# Nanobody edits against a bacterial rhodanese

The target was a bacterial rhodanese, or possibly one domain of it: MEILTSKQMVALAKQDIQEVDVNKANEMIKDSKTLIVDVREPGEFAEGHIAGAVNVPRGVLEFKLDPENSKELEHLQKKDLPMLVYCRSGSRSALAVQSIQKLGYSLAVSMIGGMEQWSKDGLPATCK

The starting nanobody, numbered sequentially rather than by an antibody scheme, was: EVQLVESGGGLVQAGGSLRLSCVASGITSSDLNMAWYRQPPGNERDWVATILLDLEFYADSVKGRFTVSRDNAKNTLYLQMNSLEPEDTATYYCWDARRRIWGQGTLVTVSS

This is the structural model for those sequences.
Amino acid sequence: MEILTSKQMVALAKQDIQEVDVNKANEMIKDSKTLIVDVREPGEFAEGHIAGAVNVPRGVLEFKLDPENSKELEHLQKKDLPMLVYCRSGSRSALAVQSIQKLGYSLAVSMIGGMEQWSKDGLPATCK
Amino acid sequence: EVQLVESGGGLVQAGGSLRLSCVASGITSSDLNMAWYRQPPGNERDWVATILLDLEFYADSVKGRFTVSRDNAKNTLYLQMNSLEPEDTATYYCWDARRRIWGQGTLVTVSS
């Protein structure tokens, strides 16, 4: 079994997924049907996030998005809608998208640079 | 009011190619998220491909063989189908994700 670093795991995940930069992500979310998932921890989310995002921490994501396991987030379980998945810097969200594609979320994309790049570029955020 | 009309289906031999068109008519023409689905005889409707902005998504069964594209000036979504197999036989439907509407479908039959 080959032992990988976390950086190598993320790089492999990025080969399996589609990614968007923050400008493309901002365009995607102008469509009110685009689902937005923040996979950071609740404390990170509370300090500022993309308007309309739902916080689903990486550690529970697959269970919250599996309708066989949970009905709590039924509004996010729309596999025919695009889903923007982001974290702080793009690493957790790349792993997240790789994982949930196996649950049928084929239209999920990871945001390159995460909330850090979003904020650096001056794009709007909310604490609500 | 948006209406979707598919065309381009027909009978083709295995290994052949077809190009499907889906013309969108109605109020708005600049939809960002449109898709192709197909319903094989006696089966459920299966996702084939989606175009979102300039991003293209494909089901594993068609990846490398099918190409989705869009001509915004003509309000037309295309599906180029190459290397067709008998398993691709289905009625193909265009889908507008924002409005959640289907076209009427166009039948593709791939003979061996």
């Amino acid at each position: 079994m080959e032992i990988l670093t976390s950086k190598q795991m993320v790089a492999l995940a990025k080969q399996d997924i589609q990614e968007v930069d923050v400008n493309k992500a901002n365009e995607m979310i102008k469509d009110s049907k685009t689902l937005i998932v923040d996979v950071r921890e609740p404390g990170e989310f509370a300090e500022g996030h993309i308007a309309g995002a739902v916080n689903v921490p990486r550690g529970v994501l697959e269970f919250k998005l599996d309708p066989e396991n949970s009905k709590e987030l039924e509004h996010l379980q729309k596999k025919d809608l695009p889903m923007l998945v982001y974290c702080r810097s793009g690493s957790r969200s790349a792993l997240a998208v790789q994982s949930i594609q196996k649950l049928g979320y084929s239209l999920a994309v990871s945001m390159i640079g995460g909330m850090e790049q979003w904020s650096k570029d001056g794009l709007p955020a909310t604490c609500k | 009011e948006v209406q979707l009309v598919e065309s381009g289906g027909g009978l083709v031999q295995a290994g052949g190619s077809l190009r499907l068109s889906c013309v969108a008519s109605g109020i708005t023409s600049s939809d960002l998220n449109m898709a192709w689905y197909r319903q094989p005889p006696g089966n459920e409707r299966d996702w084939v491909a989606t175009i979102l902005l300039d991003l293209e998504f494909y089901a594993d069964s068609v990846k490398g063989r099918f190409t989705v594209s869009r001509d915004n000036a003509k309000n037309t979504l295309y599906l180029q189908m190459n290397s067709l197999e008998p398993e691709d036989t289905a009625t193909y439907y265009c889908w507008d994700a924002r409005r959640r509407i289907w076209g009427q479908g166009t039948l593709v039959t791939v003979s061996s």

Nothing here was measured, and every structure and every effect on binding is a computed prediction.

Design 1. Carrying Arg98→Gln in CDR3, the binder was predicted to attach more firmly than the starting nanobody. Arg98 had formed a salt bridge with the target's Asp31, whereas the neutral glutamine only grazed the target's Asp31, Ser32 and Lys33. These contacts do not explain the gain, although exposed salt bridges are often worth little because water competes for both charges. This design became the baseline.

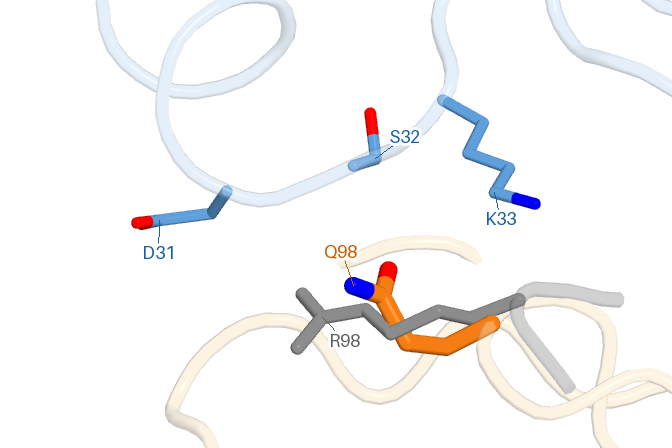
Arg98→Gln beside the target's Asp31, Ser32 and Lys33, with the old side chain in gray, the new one in orange and target residues in blue. Here and below, any dashes link polar atoms that lie close in one sampled model; the text goes by what most predictions agree on, which may be fewer bonds.

Design 2. Judged against the baseline, the variant with Asn33→Met in CDR1 and Leu52→His in CDR2 had a firmer predicted hold. Met33 lay against the target's Pro82, as the asparagine had. Leu52 had touched the target's Met28 and Pro82, while His52 kept Pro82 and traded Met28 for packing and a hydrogen bond with Asp31. Elsewhere, the binder's Leu55 gained contact with Met28, and its Phe57 lost contact with the target's Gln18. Methionine may suit the nonpolar proline ring, and histidine can both pack and hydrogen-bond, but neither edit was tested alone. Both were carried forward.

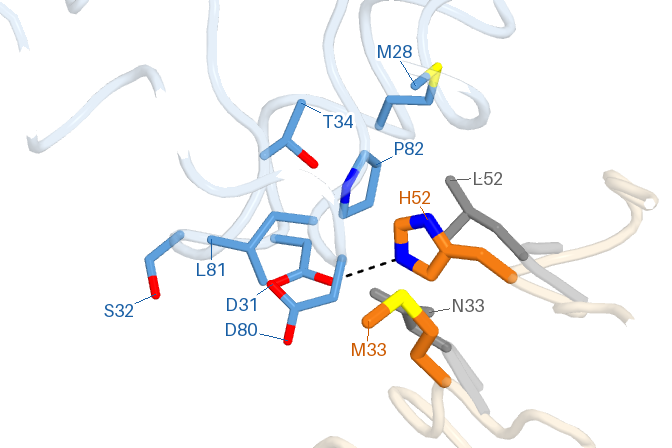
Asn33→Met and Leu52→His, with target residues including Met28, Asp31 and Pro82.

Design 3. The variant with Leu55→Arg and Glu56→Tyr, both in CDR2, was predicted to lose much of its affinity. Leu55 had rested on the target's Val20 and Met28, and Glu56 had made a backbone hydrogen bond to the target's Gln18. The variant could not be placed reliably, so its contacts were unknown. A charged arginine plausibly suited that nonpolar patch poorly, though the tyrosine may have contributed. The baseline stood.

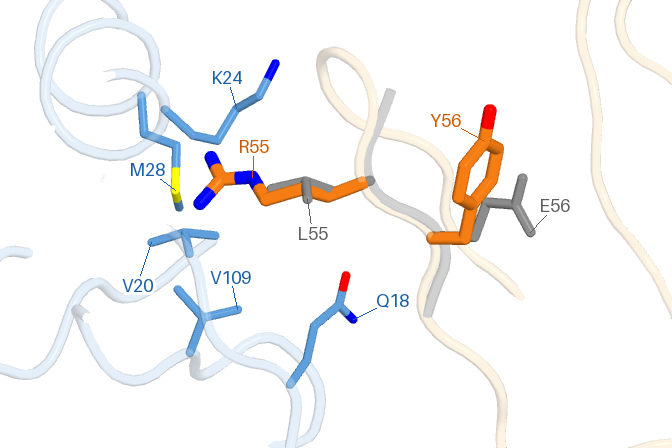
Leu55→Arg and Glu56→Tyr laid onto the baseline's pose, near the target's Gln18, Val20, Lys24 and Met28.

Design 4. With Leu55→Ser alone, the binder was expected to attach far less firmly, and no dependable binding geometry emerged. Serine is small and polar, so it probably could not cover the target's Val20 and Met28 as leucine had. Changing this one position was enough to upset the modelled complex, and Leu55 stayed.

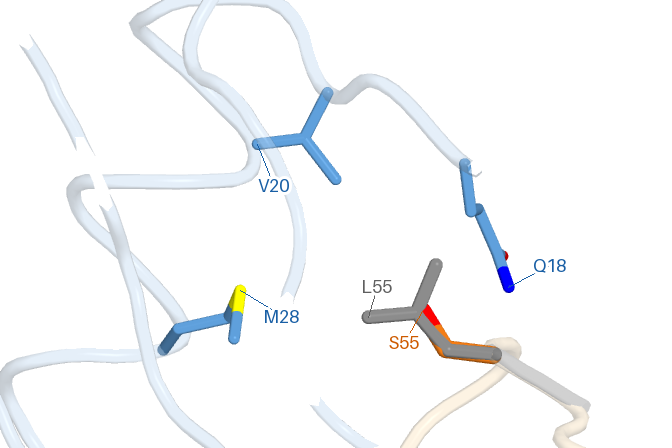
Leu55→Ser laid onto the baseline's pose, near the target's Gln18, Val20 and Met28.

Design 5. The modelled hold of the Phe57→Tyr variant was neither appreciably firmer nor looser than the baseline's. Both rings at this CDR2 position packed against the target's Leu107 and Val109, suggesting that the added hydroxyl was tolerated but offered little. Nearby, the binder's Leu53 gained a backbone hydrogen bond to the target's Lys24, while its Asp54 lost a salt bridge to that lysine. The edit was not kept.

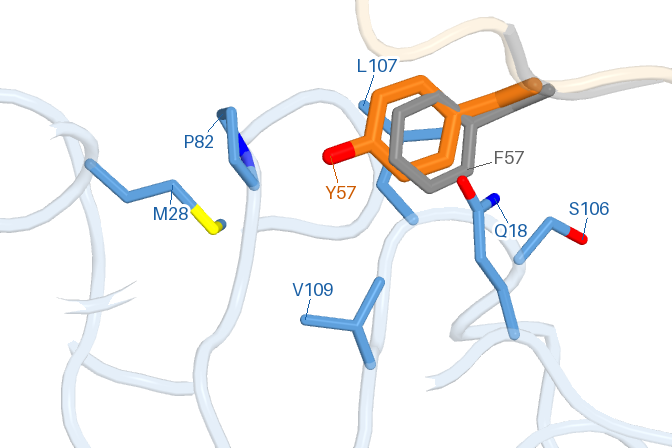
Phe57→Tyr, with target residues including Gln18, Leu107 and Val109.

Design 6. The Leu55→Gly variant suffered a large loss of predicted affinity, and its position on the target was unresolved. Glycine removes the side chain that had lain across the target's Val20 and Met28, and it also makes a loop more flexible. Since serine had fared similarly, the missing nonpolar bulk was the simpler explanation. The baseline was unchanged.

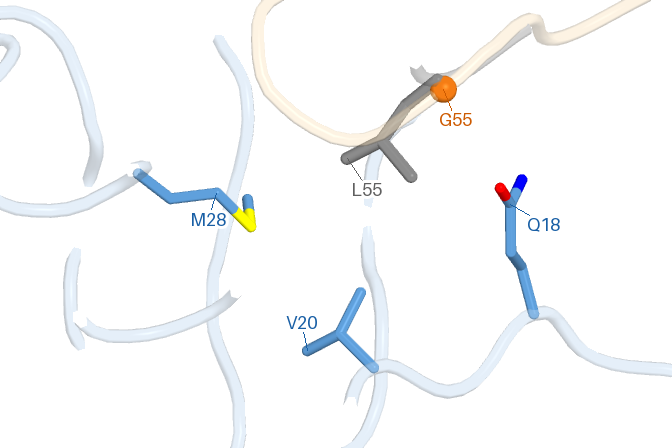
Leu55→Gly laid onto the baseline's pose, near the target's Gln18, Val20 and Met28.

Design 7. Carrying Thr50→Ile and Leu55→Phe in CDR2, the binder was predicted to attach much less firmly. Thr50 had touched the target's Leu107, and Leu55 its Val20 and Met28, but the variant gave no trustworthy arrangement to compare. Both replacements are hydrophobic, so nonpolar character alone was evidently insufficient. A flat ring may fit poorly where a branched leucine sat, or isoleucine may have crowded Leu107. The pair could not distinguish these possibilities and was dropped.

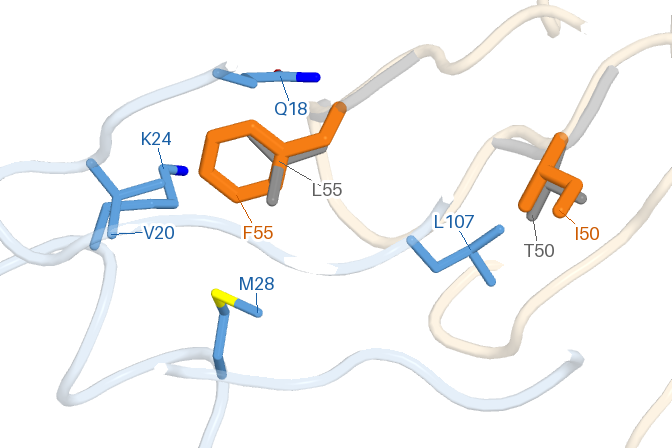
Thr50→Ile and Leu55→Phe laid onto the baseline's pose, with target residues including Val20, Met28 and Leu107.

Design 8. Set against the baseline, the Ala97→Trp variant had about the same predicted hold. The CDR3 alanine had only brushed the target's Lys33, whereas tryptophan reached the target's Asp80 and Leu81 and packed against them. The added contact brought no clear benefit, perhaps because the cost of shielding an aspartate from water offset it. Ala97 was retained.

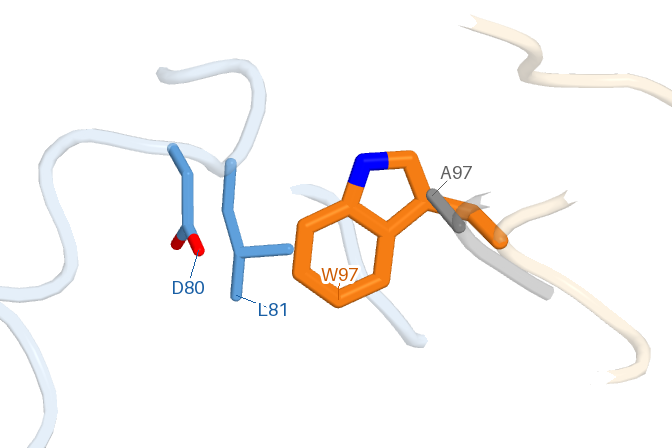
Ala97→Trp beside the target's Asp80 and Leu81.

Design 9. The Leu55→Glu variant was predicted to lose a great deal of affinity, and no convincing complex was found. Glutamate is close to leucine in size, but it would bring a charge to the target's Val20 and Met28, and the nearby target Lys24 apparently did not compensate. Together with serine and glycine, this suggested that the site needed both bulk and nonpolar character. Leucine remained in the baseline.

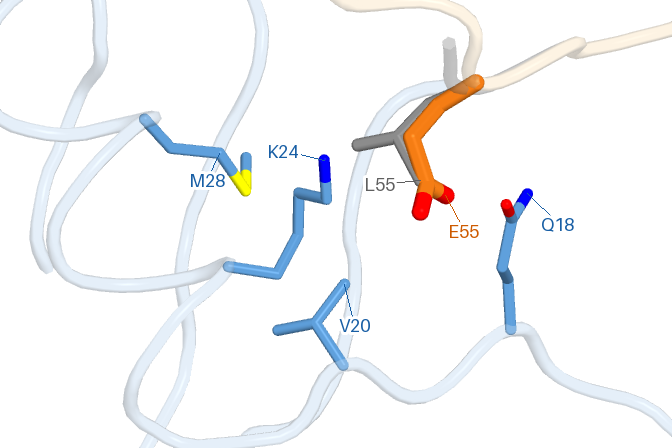
Leu55→Glu laid onto the baseline's pose, near the target's Gln18, Val20, Lys24 and Met28.

Design 10. With Leu53→Phe and Phe57→Leu in CDR2, the binder was expected to attach far less firmly and could not be positioned with any certainty. Leu53 had lain against Glu27 and Met28 on a target helix, and Phe57 against Leu107 and Val109. The larger residue at 53 might have crowded the helix, or the smaller one at 57 might have left its patch poorly covered. Neither edit was adopted.

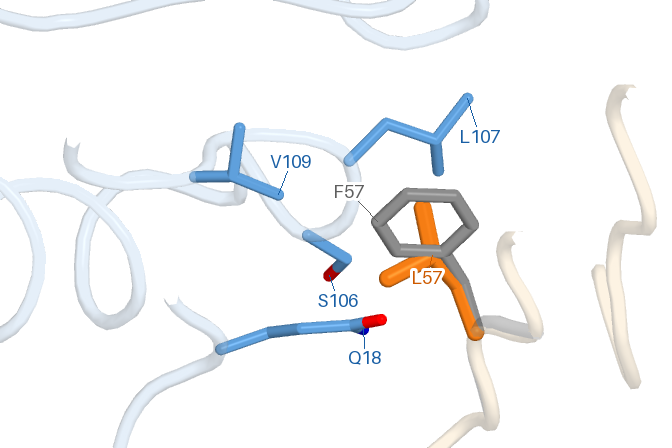
Phe57→Leu laid onto the baseline's pose, near the target's Gln18, Ser106, Leu107 and Val109.

Design 11. Compared with the baseline, the variant with Thr50→Arg and Phe57→Leu had a far looser predicted hold, with no reliable placement. Both original residues had packed on the target's Leu107, and Phe57 on Val109 as well. The pair put a long, charged side chain beside this hydrophobic surface while removing an aromatic ring from it. Either change could have been responsible, and the baseline stood.

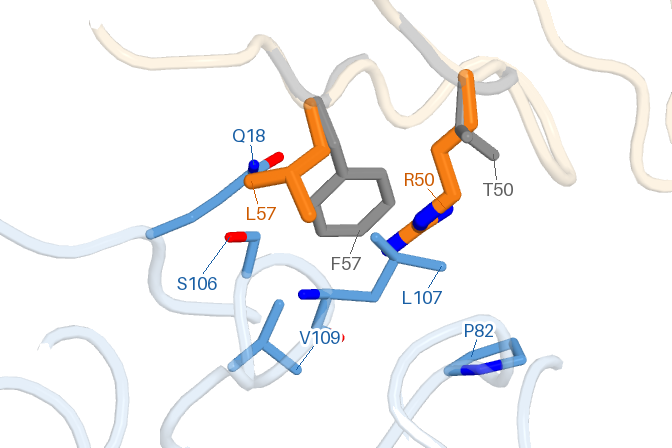
Thr50→Arg and Phe57→Leu laid onto the baseline's pose, with target residues including Pro82, Leu107 and Val109.

Design 12. The Leu53→Val variant gained predicted affinity. Leucine had packed on the target's Glu27 and Met28, while the shorter valine kept Met28, gave up Glu27 and made a backbone hydrogen bond to the target's Lys24. The binder's His52 also gained contact with Met28, and Asp54 lost its salt bridge to Lys24. A smaller side chain may have let the loop settle better against the helix. The same exchange of bonds at Lys24 had brought no gain in design 5, so it was unlikely to be the whole reason. This design became the baseline.

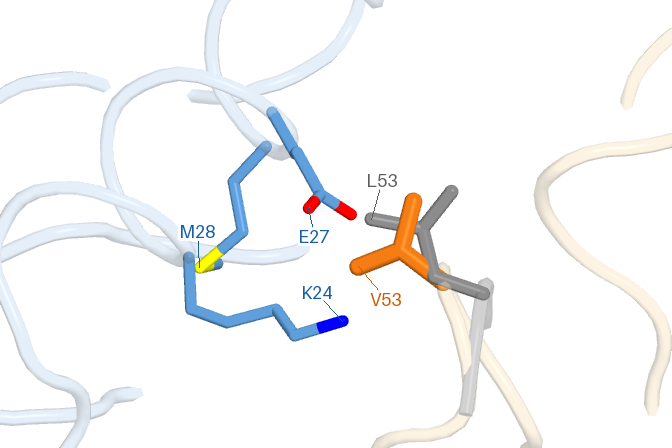
Leu53→Val beside the target's Lys24, Glu27 and Met28.

Design 13. Carrying Phe57→Tyr on this new baseline, the binder was predicted to attach with roughly equal firmness. Tyrosine again took over phenylalanine's packing on the target's Leu107 and Val109. The repeated result supported the view that the ring did the work and the hydroxyl mattered little. Phe57 was kept.

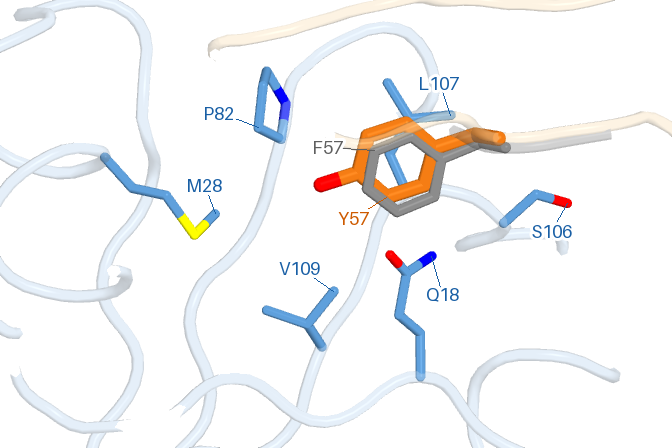
Phe57→Tyr, with target residues including Met28, Leu107 and Val109.

Design 14. Judged against the baseline, the variant with Leu32→Ala in CDR1 and Phe57→Tyr had a looser predicted hold. Neither leucine nor alanine at the binder's position 32 touched the target consistently. Tyr57 still packed on Leu107 and Val109, but His52 lost its contact with the target's Met28. Because the tyrosine alone had been neutral, the loss pointed to Leu32→Ala, at least in this combination. The leucine may have supported the binding loops from within the nanobody. The pair was discarded.

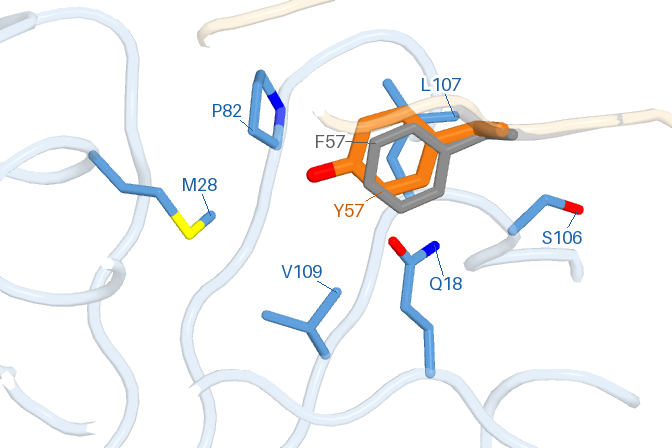
Phe57→Tyr, drawn with target residues including Pro82, Leu107 and Val109.

Design 15. The variant with Leu32→Tyr and Phe57→Pro was predicted to lose much of its affinity, and its binding geometry was undetermined. Proline would remove the ring that covered the target's Leu107 and Val109, and it would constrain the backbone next to Glu56's hydrogen bond. The binder's Leu32 had no lasting target contact, but a bulkier tyrosine there could have disturbed the loops. The two effects could not be separated, and neither edit went forward.

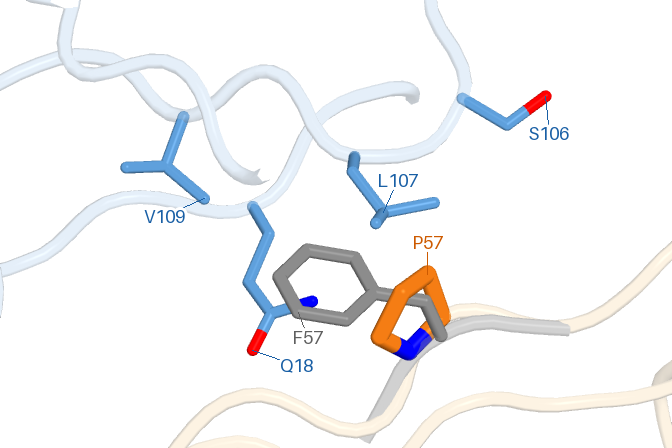
Phe57→Pro laid onto the baseline's pose, near the target's Gln18, Ser106, Leu107 and Val109.

Design 16. With Arg100→Glu in CDR3, the binder was expected to attach about as firmly as the baseline. Arg100 had paired with the target's Asp80 in the starting design, but by now it had no persistent target contact. Glutamate formed a new salt bridge with the target's Lys33, which apparently added little, perhaps because both partners remained exposed to water. The baseline kept its arginine.

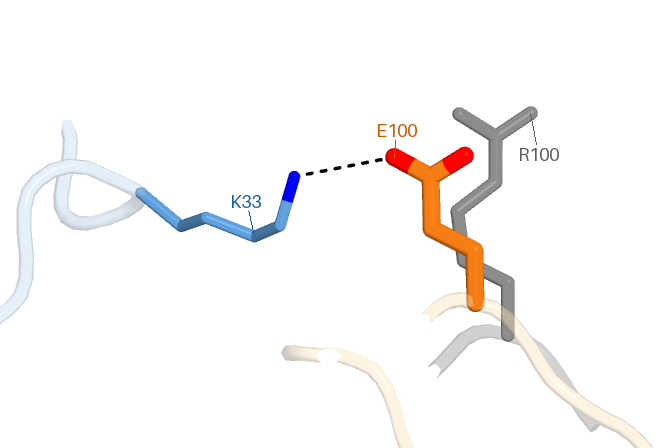
Arg100→Glu beside the target's Lys33.

Design 17. Against the baseline, the variant with Glu56→Trp and Phe57→Leu had a much looser modelled hold and no credible placement. Glu56's hydrogen bond to the target's Gln18 was a backbone one, but a bulky tryptophan might still have displaced it. Leucine also removed the ring from the target's Leu107 and Val109. Every design containing Phe57→Leu had fared badly, which cast suspicion on that edit, although it was never tested alone. The baseline stood.

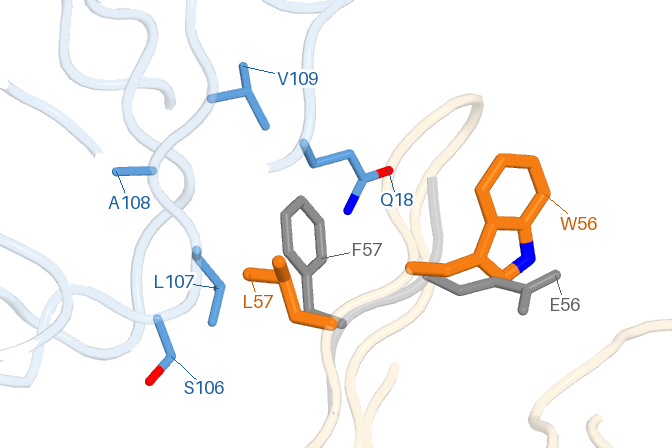
Glu56→Trp and Phe57→Leu laid onto the baseline's pose, with target residues including Gln18, Leu107 and Val109.

The best design overall was design 12, which combined Asn33→Met, Leu52→His, Leu53→Val and Arg98→Gln. It was predicted to bind far better than the starting nanobody, although its modelled interface was only moderately certain.

Its sequence was: EVQLVESGGGLVQAGGSLRLSCVASGITSSDLMMAWYRQPPGNERDWVATIHVDLEFYADSVKGRFTVSRDNAKNTLYLQMNSLEPEDTATYYCWDAQRRIWGQGTLVTVSS

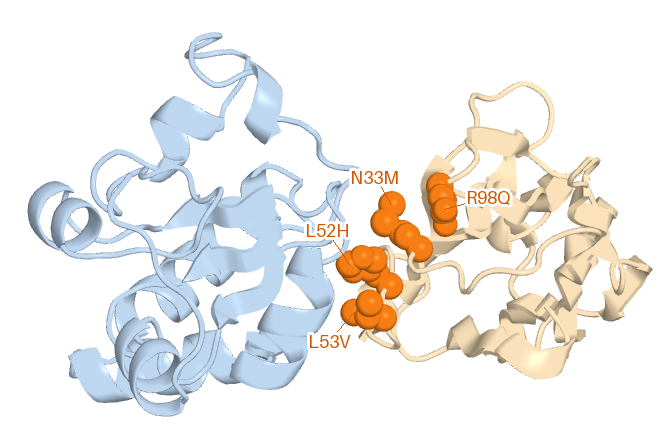
The whole final complex, with the target in pale blue, the binder in pale orange and the side chains that differ from the start as orange spheres.

The predictions favored a binder that covered the target's nonpolar surface closely, mainly through CDR2. Leucine at binder position 55 lay across the target's Val20, Lys24 and Met28, and no replacement tried there was tolerated. Position 57 favored an aromatic ring, phenylalanine or tyrosine, over the target's Leu107 and Val109. The binder's Thr50 and framework Trp47 also touched Leu107, with Trp47 reaching Ser106. Against Met28, position 53 did better with a compact valine than with leucine. Met33 and His52, favored as a pair, met the target's Pro82, and the histidine also packed on Met28 and hydrogen-bonded to Asp31. Backbone hydrogen bonds from Val53 to the target's Lys24 and from Glu56 to its Gln18 completed the interface.

The predictions argued against small or charged residues at binder position 55 and, less directly, against shrinking the binder's Leu32. Larger residues at 50, 53 and 56, phenylalanine at 55 and nonaromatic residues at 57 were also disfavored, but only in paired edits. Extra packing or a new salt bridge from CDR3 brought no clear predicted gain, so the favored course was to preserve the snug fit around the target's Val20, Met28, Leu107 and Val109.